Q: The target is a phosphomevalonate dehydratase small subunit-like domain-containing protein from Alphaproteobacteria, possibly just one domain of it, and the binder is a nanobody.

Target: MRWQGEVLCEGRAKGEVLRIDAPLSFWGGVDPATSRVVLAGHPQYGVLIKGKIVVLHELIGSSSSSAVLLELIYRDVSPLALILGQRDAILPMGVVVARQMGWSTPPVLLVPDPQFASGVVLSIDRDGGIST

Starting nanobody: EVQLVESGGGLVQAGGFLRLSCELRGSTLSKYYIAWFRQAPGKEREFVAGMMILPYYAEFVKGRFTISRDNAKSTVYLQMSSLKPEDTAIYFCARGESPGVKFAPETFDYWGRGTQVTVSS

Predicted complex (target, then binder):
Amino acid sequence: MRWQGEVLCEGRAKGEVLRIDAPLSFWGGVDPATSRVVLAGHPQYGVLIKGKIVVLHELIGSSSSSAVLLELIYRDVSPLALILGQRDAILPMGVVVARQMGWSTPPVLLVPDPQFASGVVLSIDRDGGIST
Amino acid sequence: EVQLVESGGGLVQAGGFLRLSCELRGSTLSKYYIAWFRQAPGKEREFVAGMMILPYYAEFVKGRFTISRDNAKSTVYLQMSSLKPEDTAIYFCARGESPGVKFAPETFDYWGRGTQVTVSS
Repeated sequence: MRWQGEVLCEGRAKGEVLRIDAPLSFWGGVDPATSRVVLAGHPQYGVLIKGKIVVLHELIGSSSSSAVLLELIYRDVSPLALILGQRDAILPMGVVVARQMGWSTPPVLLVPDPQFASGVVLSIDRDGGIST
Repeated sequence: EVQLVESGGGLVQAGGFLRLSCELRGSTLSKYYIAWFRQAPGKEREFVAGMMILPYYAEFVKGRFTISRDNAKSTVYLQMSSLKPEDTAIYFCARGESPGVKFAPETFDYWGRGTQVTVSS
């Protein structure tokens, strides 16, 4: 099956989906040192995001979320890619800054109402093509 | 042995400025989170500002404080402006390997003794 996302940050990725439906802000919800979800009571509490294609169905906006993502990239424990269910300018800025620093960065795509389930393996192309 | 030494506290009038310093001895700043916390009488210790690569601020700061660092001096600064009586507290510097949930104090393993900031009306 194939889908087309809007490219916010280009790149390639192939990996396992981690779907996050419950609201999560990277500021306060993800520990950049461990790459784990740390929001108590969240369905994904304790789950490692490093190396996953993270699908965020609903975003909680916070200016500090971009700094958390930047530090995940710096520590080489970032998601393999991000698929956002809603348009957001804040979280992708962490990738933009990391690219300016010359670091290896994940792609970020916008897919409204994304249907990808955890555990599915996806391939992401630079043009925003997504396939199984 | 890792030690954190705060300085720069004092008495200042509302609207005034202070610059706090935190010197980290026995360690480098690299790859550690350095954070300022404060504790007013009868209140719990609360996060003020912290950094490793980029600065993070508590919501109450609202642009009034700036955290910065000088790697050559192993020193982290808190530049405080537009000070209010509500900012009166002991200010602590801390080092940790992880900020946890929004710079939770529990994740910081080394603490300074604190420096008193008093803002008069």

Where do they meet?

A: The target offers a helical surface, including Ala67, Leu70, Glu71, Tyr74 and Arg75, and a loop carrying Trp27, Gly28, Asp31 and Pro32. The nanobody's CDR1 and CDR2 mainly face the helical part, and CDR3 faces the loop. Numbering is sequential along each chain, without an antibody scheme. Every structure and binding effect described here is computed, not measured.

Q: Each step builds on the best design so far, the reference. What does E97Q + K102F do in CDR3?

A: Predicted binding is greatly reduced. In the reference, binder Lys102 lies against target Trp27 and Gly28, while binder Glu97 only grazes target Ala33 and Arg75. A rigid ring may fit poorly where the flexible lysine lies, but the variant has no reliable placement, and either mutation could be responsible.

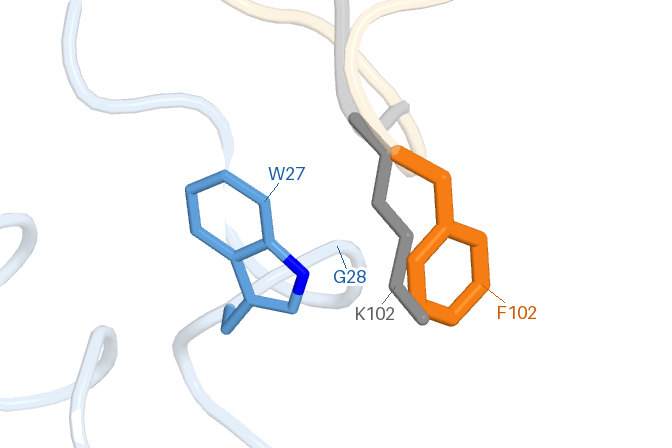
K102F beside target Trp27 and Gly28, with the old side chain gray, the new one orange and target residues blue. Each close-up shows one of several predicted models, with close polar atoms joined by dashes; the discussion ignores those that don't recur across predictions.

Q: What about I53L + K102G?

A: Computed binding goes down sharply, leaving no dependable structure. Ile53 in CDR2 rests on target Glu71 and Tyr74, and its backbone hydrogen-bonds to that glutamate. Leucine is chemically similar, whereas glycine removes the side chain beside target Trp27. That makes K102G the likelier cause, though the pair cannot prove it.

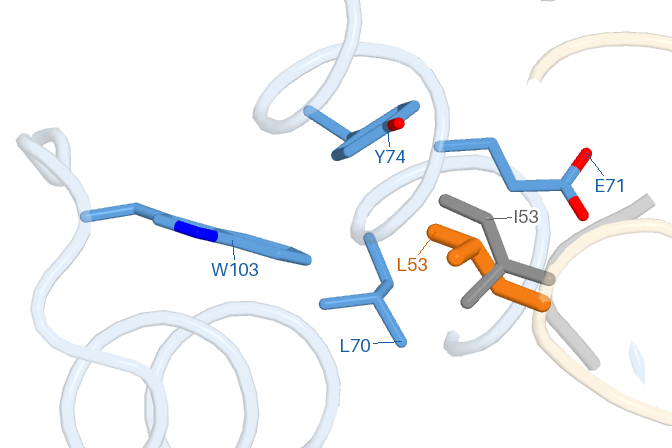
I53L among target Leu70, Glu71, Tyr74 and Trp103.

Q: And S98A alone, in CDR3?

A: The modelled interaction gets much weaker. Binder Ser98 hydrogen-bonds to target Asp31, and alanine has no hydroxyl to offer that carboxylate. The variant's position is uncertain, but the starting version of CDR3 may depend on serine for its hold or its shape.

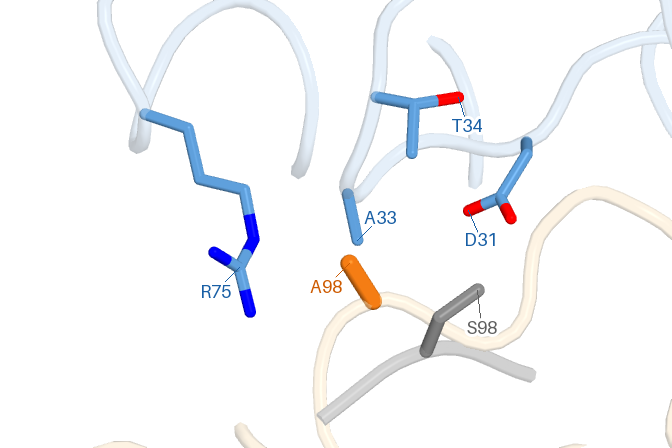
S98A laid onto the reference pose, near target Asp31, Ala33, Thr34 and Arg75.

Q: How does Y33I + L54Y fare?

A: Predicted binding is far weaker. Tyr33 in CDR1 leans on target Glu71 and hydrogen-bonds to it, which an isoleucine side chain cannot do. Leu54 in CDR2 covers target Ala67 and Leu70, a nonpolar patch where tyrosine may be too bulky. No trustworthy complex emerges to separate these explanations.

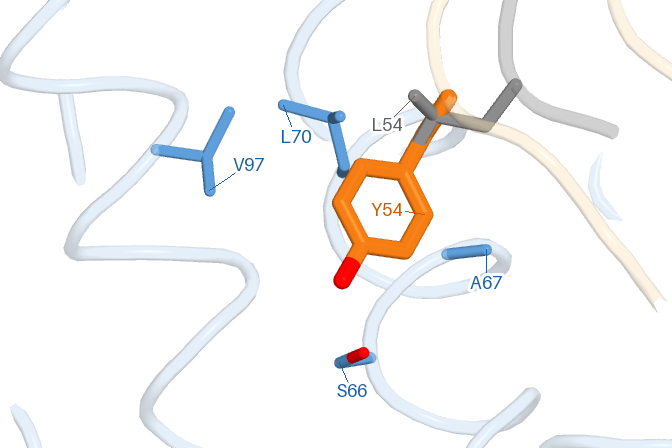
L54Y beside target Ser66, Ala67, Leu70 and Val97.

Q: What happens with S98T?

A: Computed binding drops steeply. Threonine keeps a hydroxyl that could in principle reach target Asp31, so that group alone is evidently insufficient. Its extra methyl may crowd the binder loop or alter its shape, although the new contacts cannot be established.

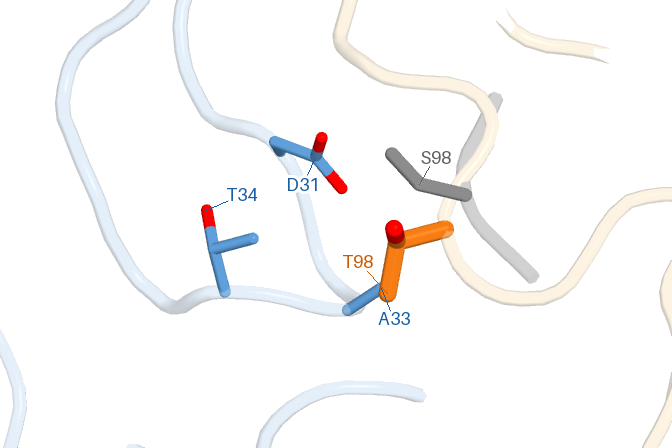
S98T overlaid on the reference pose, with target Asp31, Ala33 and Thr34.

Q: And P99V + G100N, further along CDR3?

A: Predicted binding is much reduced, with no clear docking position. Binder Pro99 sits against target Pro32, and binder Gly100 skims target Asp31 and Val38. Proline restricts the backbone while glycine allows unusual bends, so replacing both may disturb the turn.

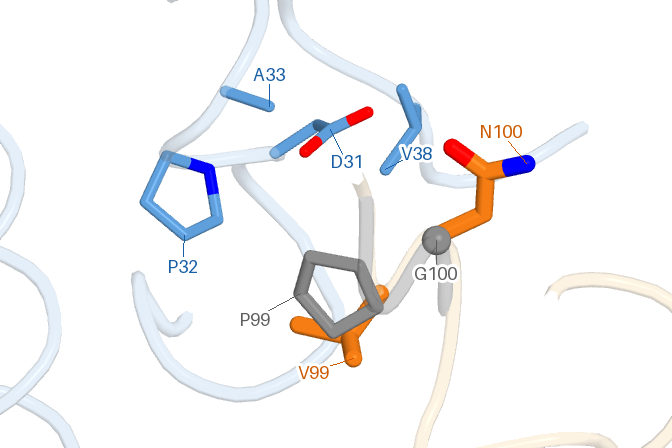
P99V + G100N near target Asp31, Pro32, Ala33 and Val38.

Q: What comes of Y33R + S98K?

A: The modelled interaction becomes far weaker. The original binder residues hydrogen-bond to target Glu71 and Asp31, respectively. Positive side chains look like natural partners for those acids, yet the variant finds no convincing fit. Their length and geometry may outweigh the charge match.

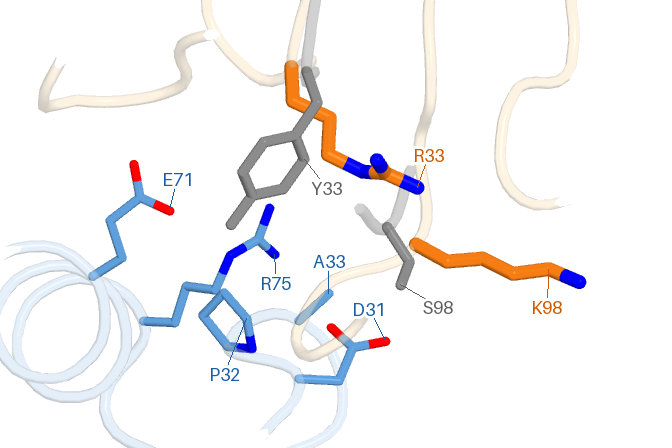
Y33R + S98K laid onto the reference pose, with target Asp31, Glu71 and Arg75.

Q: What does M52F do in CDR2?

A: Predicted binding is improved, and this becomes the reference. Binder Phe52 touches the same target residues as methionine, namely Glu71, Tyr74 and Arg75, and its flat, rigid ring plausibly fills that surface better. Elsewhere, binder Tyr33 gains contact with target Arg75, while target Asp31 gains packing from binder Pro99 and a backbone hydrogen bond from binder Gly100. Binder Tyr56 loses touch with target Ser64.

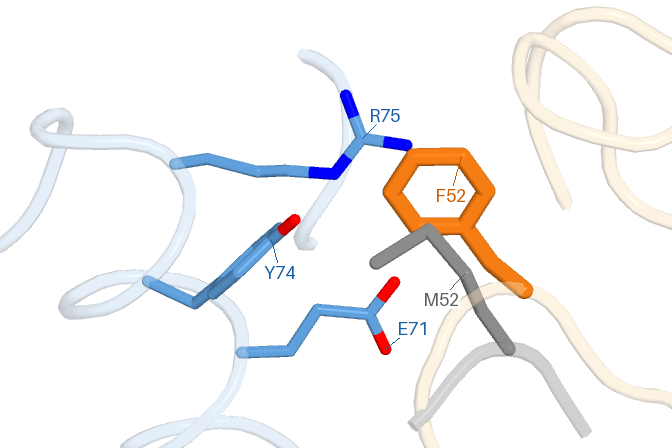
M52F against target Glu71, Tyr74 and Arg75.

Q: From there, what about F52E + I53Y?

A: Computed binding falls a long way, and the complex is unresolved. Glutamate replaces the binder's ring with a negative charge near target Glu71, which may repel it. Tyrosine also adds bulk where binder Ile53 meets target Tyr74, so both could contribute.

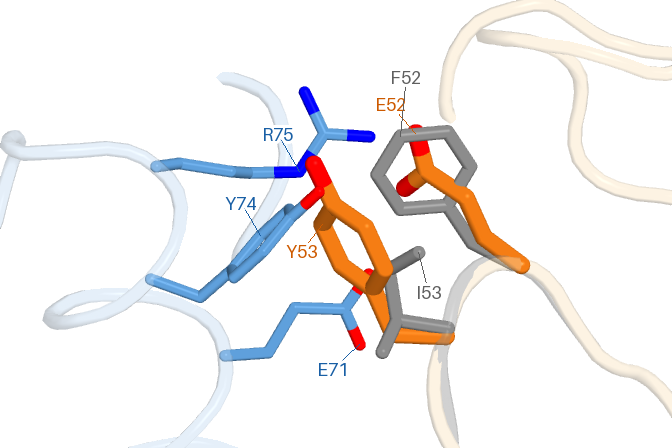
F52E + I53Y overlaid on the reference pose, beside target Glu71, Tyr74 and Arg75.

Q: And F52T + G100S?

A: This pair leaves predicted binding much weaker. Threonine is probably too small to cover the helical surface as binder Phe52 does. Serine may bend CDR3 differently, disturbing the backbone bond from binder Gly100 to target Asp31. Without a reliable structure, both remain inferences.

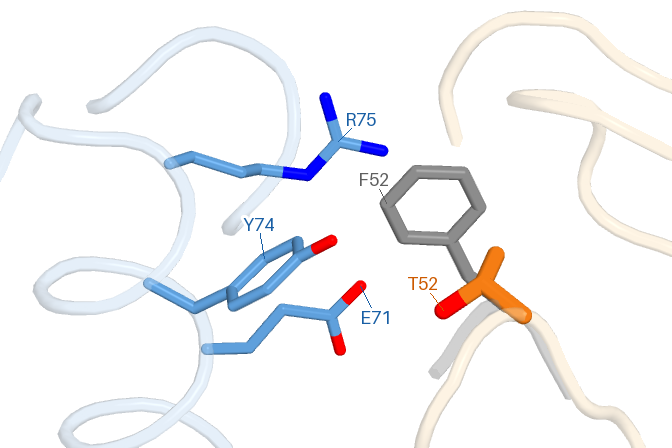
F52T laid onto the reference pose, with target Glu71, Tyr74 and Arg75.

Q: How does I53V + G100D compare?

A: The modelled interaction weakens greatly, with no settled arrangement. Valine shortens the binder side chain that reaches target Tyr74. Aspartate takes away glycine's flexibility and puts an acid next to target Asp31, a plausible source of repulsion.

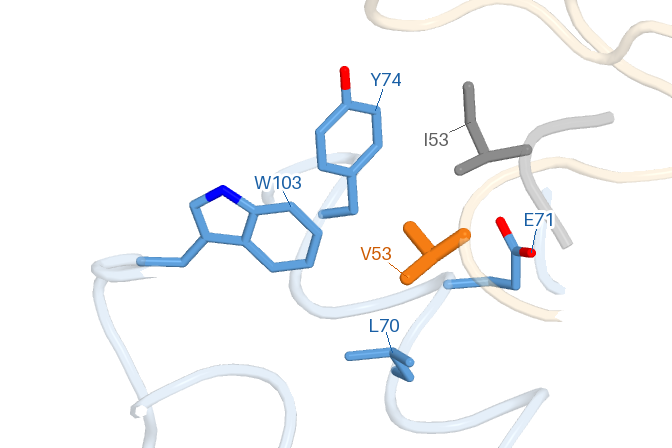
I53V among target Leu70, Glu71, Tyr74 and Trp103.

Q: What is the effect of Y33T + Y56E?

A: Predicted binding is severely reduced. Both binder tyrosines hydrogen-bond to target Glu71. Tyr33 also engages target Ala33 and Arg75, while Tyr56, in CDR2, lies against target Trp27 and Ala67. The variant cannot be placed reliably, but losing both rings and bringing another acid toward the glutamate probably undermines this part of the site.

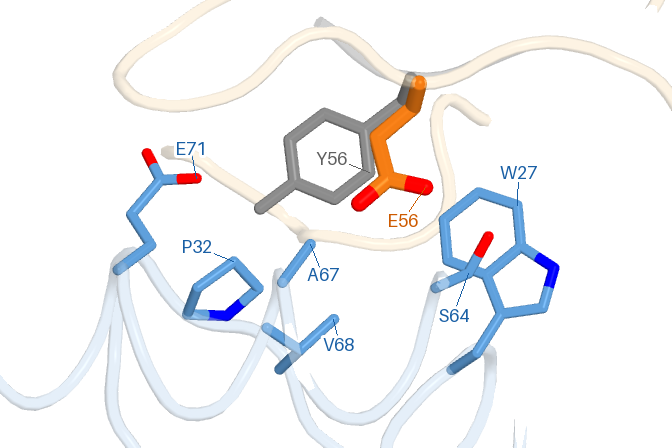
Y56E overlaid on the reference pose, near target Trp27, Ser64, Ala67, Val68 and Glu71.

Q: What about I53L + P99I?

A: Computed binding goes up, and both mutations enter the reference. Binder Leu53 keeps contact with target Tyr74 and restores the packing and backbone hydrogen bond to target Glu71 seen at the start. Binder Ile99 stays against target Pro32 and bonds through its backbone to target Asp31, plausibly using the amide hydrogen that proline lacks.

Binder Tyr56 regains target Ser64, while binder Tyr33 loses its packing on target Arg75 and binder Ser98 its bond to target Asp31. Neither mutation can take sole credit.

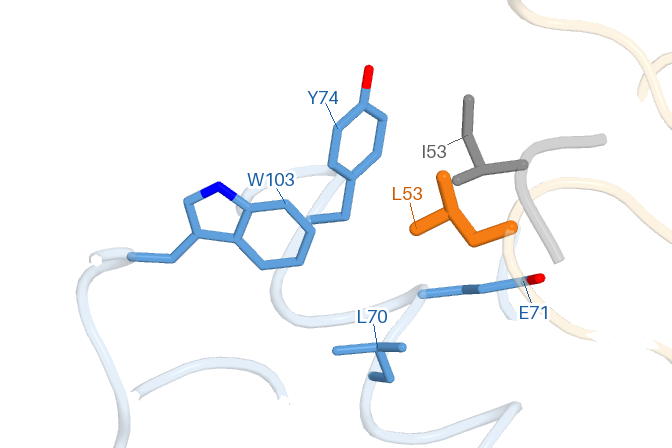
I53L beside target Leu70, Glu71, Tyr74 and Trp103.

Q: What does S98A do on this reference?

A: Predicted binding is again far weaker, with no credible placement. Binder Ser98 now only brushes target Asp31 and Ala33, so the contacts do not explain the loss. An effect on loop shape is possible.

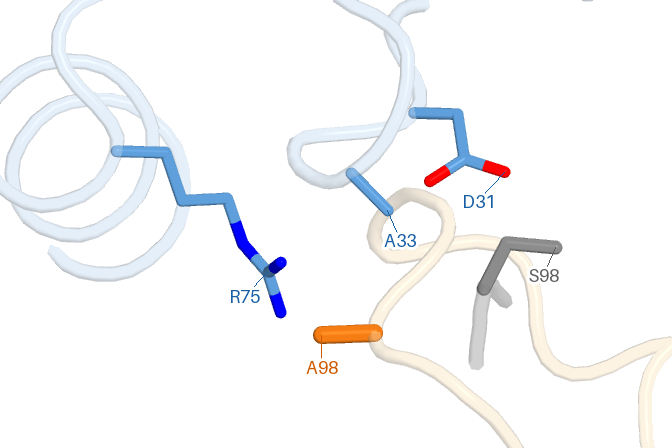
S98A laid onto the reference pose, with target Asp31, Ala33 and Arg75.

Q: And L53H + Y56V in CDR2?

A: The modelled interaction gets weaker, and the nanobody shifts. Binder His53 meets target Met101 and Trp103 instead of Glu71 and Tyr74. Binder Val56 retains only target Trp27, giving up tyrosine's helical packing and its hydrogen bonds to target Glu71 and the Ala67 backbone.

Binder Phe52 also slips off target Glu71 and Arg75, and binder Ile99 loses its bond to target Asp31. New contacts, such as binder Leu54 with target Ser66 and Val97, apparently do not compensate.

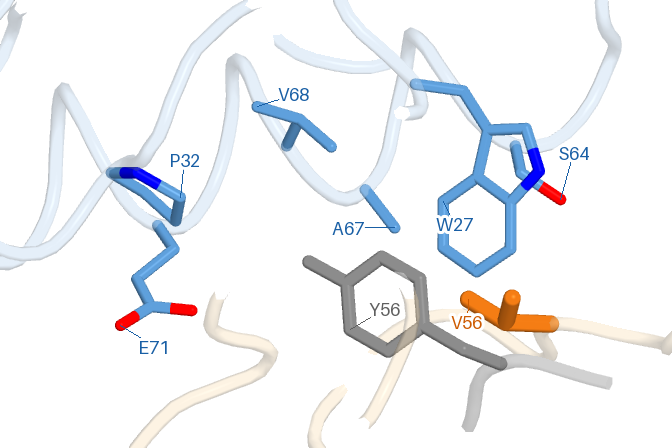
Y56V with target Trp27, Ser64, Ala67, Val68 and Glu71.

Q: How does L53I + L54I turn out?

A: Predicted binding is essentially unchanged, so the reference stays. Binder Ile53 keeps target Tyr74 but lets go of Glu71, while binder Ile54 adds that glutamate to its contacts with target Ala67 and Leu70. Binder Tyr33 gains some packing as Phe52 and Tyr56 lose some. These similar hydrophobic side chains seem to redistribute contacts at little net cost.

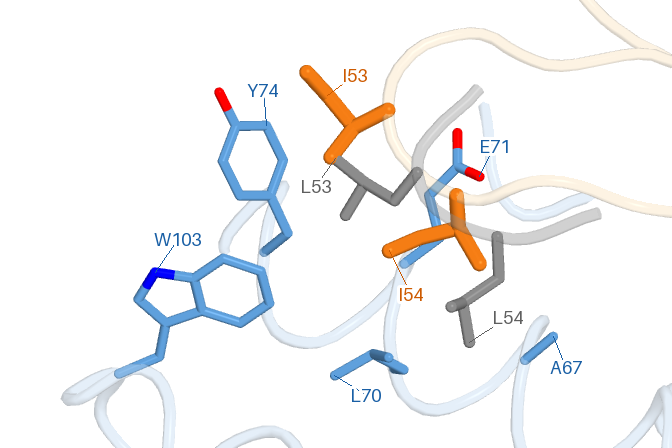
L53I + L54I near target Ala67, Leu70, Glu71, Tyr74 and Trp103.

Q: What happens with S98A + V101A?

A: Predicted binding is stronger, making this the reference. Binder Ala98 lightly touches target Asp31, Ala33 and Thr34. Binder Ala101 only grazes target Gly28 and Val38, where valine packs more fully, and binder Tyr33 regains its packing on target Arg75.

S98A alone is very costly on the same background, so V101A makes the difference when Ala98 is present. The contacts do not show why, though a smaller side chain may let CDR3 settle differently. What V101A does alone is unknown.

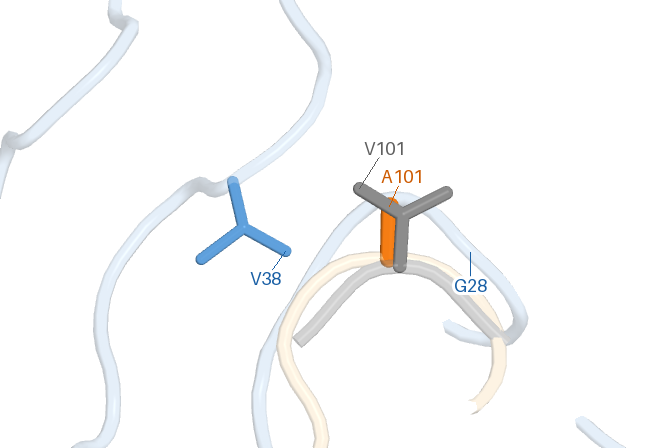
V101A beside target Gly28 and Val38.

Q: Which design is best overall?

A: The one carrying M52F + I53L + S98A + P99I + V101A. Its predicted binding is far stronger than that of the starting nanobody, and its interface is modelled with confidence.

Final nanobody: EVQLVESGGGLVQAGGFLRLSCELRGSTLSKYYIAWFRQAPGKEREFVAGMFLLPYYAEFVKGRFTISRDNAKSTVYLQMSSLKPEDTAIYFCARGEAIGAKFAPETFDYWGRGTQVTVSS

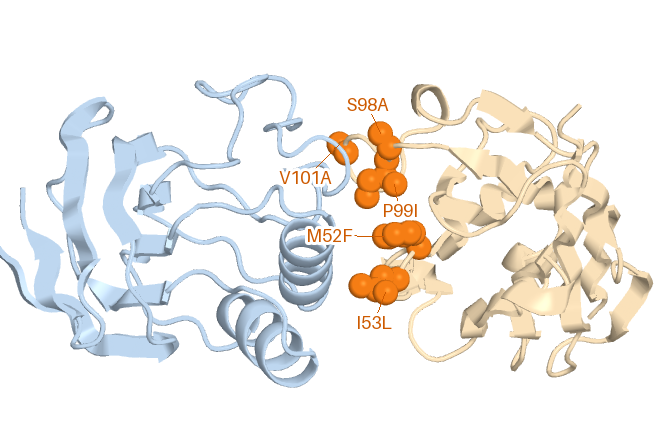
The whole final complex, with the target pale blue, the binder pale orange and side chains that differ from the start as orange spheres.

Q: What does this target want from a binder?

A: The predictions favor aromatic and aliphatic side chains over the helical surface, with hydrogen bonds converging on target Glu71. Binder Tyr33 and Tyr56 supply both rings and bonds, and the backbones of binder Leu53 and Leu54 bond there too. Phenylalanine at binder position 52, against target Glu71, Tyr74 and Arg75, is the one mutation that improves computed binding by itself. At positions 53 and 54, a pair of leucines or of isoleucines serves about equally.

On the loop side, the favored design holds target Asp31 through the backbones of binder Ile99 and Gly100. Target Trp27 is surrounded by binder Tyr56, Lys102, Phe103 and framework Phe47. Alanine at binder position 98 is favored only alongside alanine at 101.

The predictions disfavor variants that bring acids near target Glu71 or Asp31, enlarge binder residue 98, or replace binder Tyr33, Tyr56, Gly100 or Lys102. Most of that evidence comes from paired mutations, so it supports keeping these residues without proving each one essential.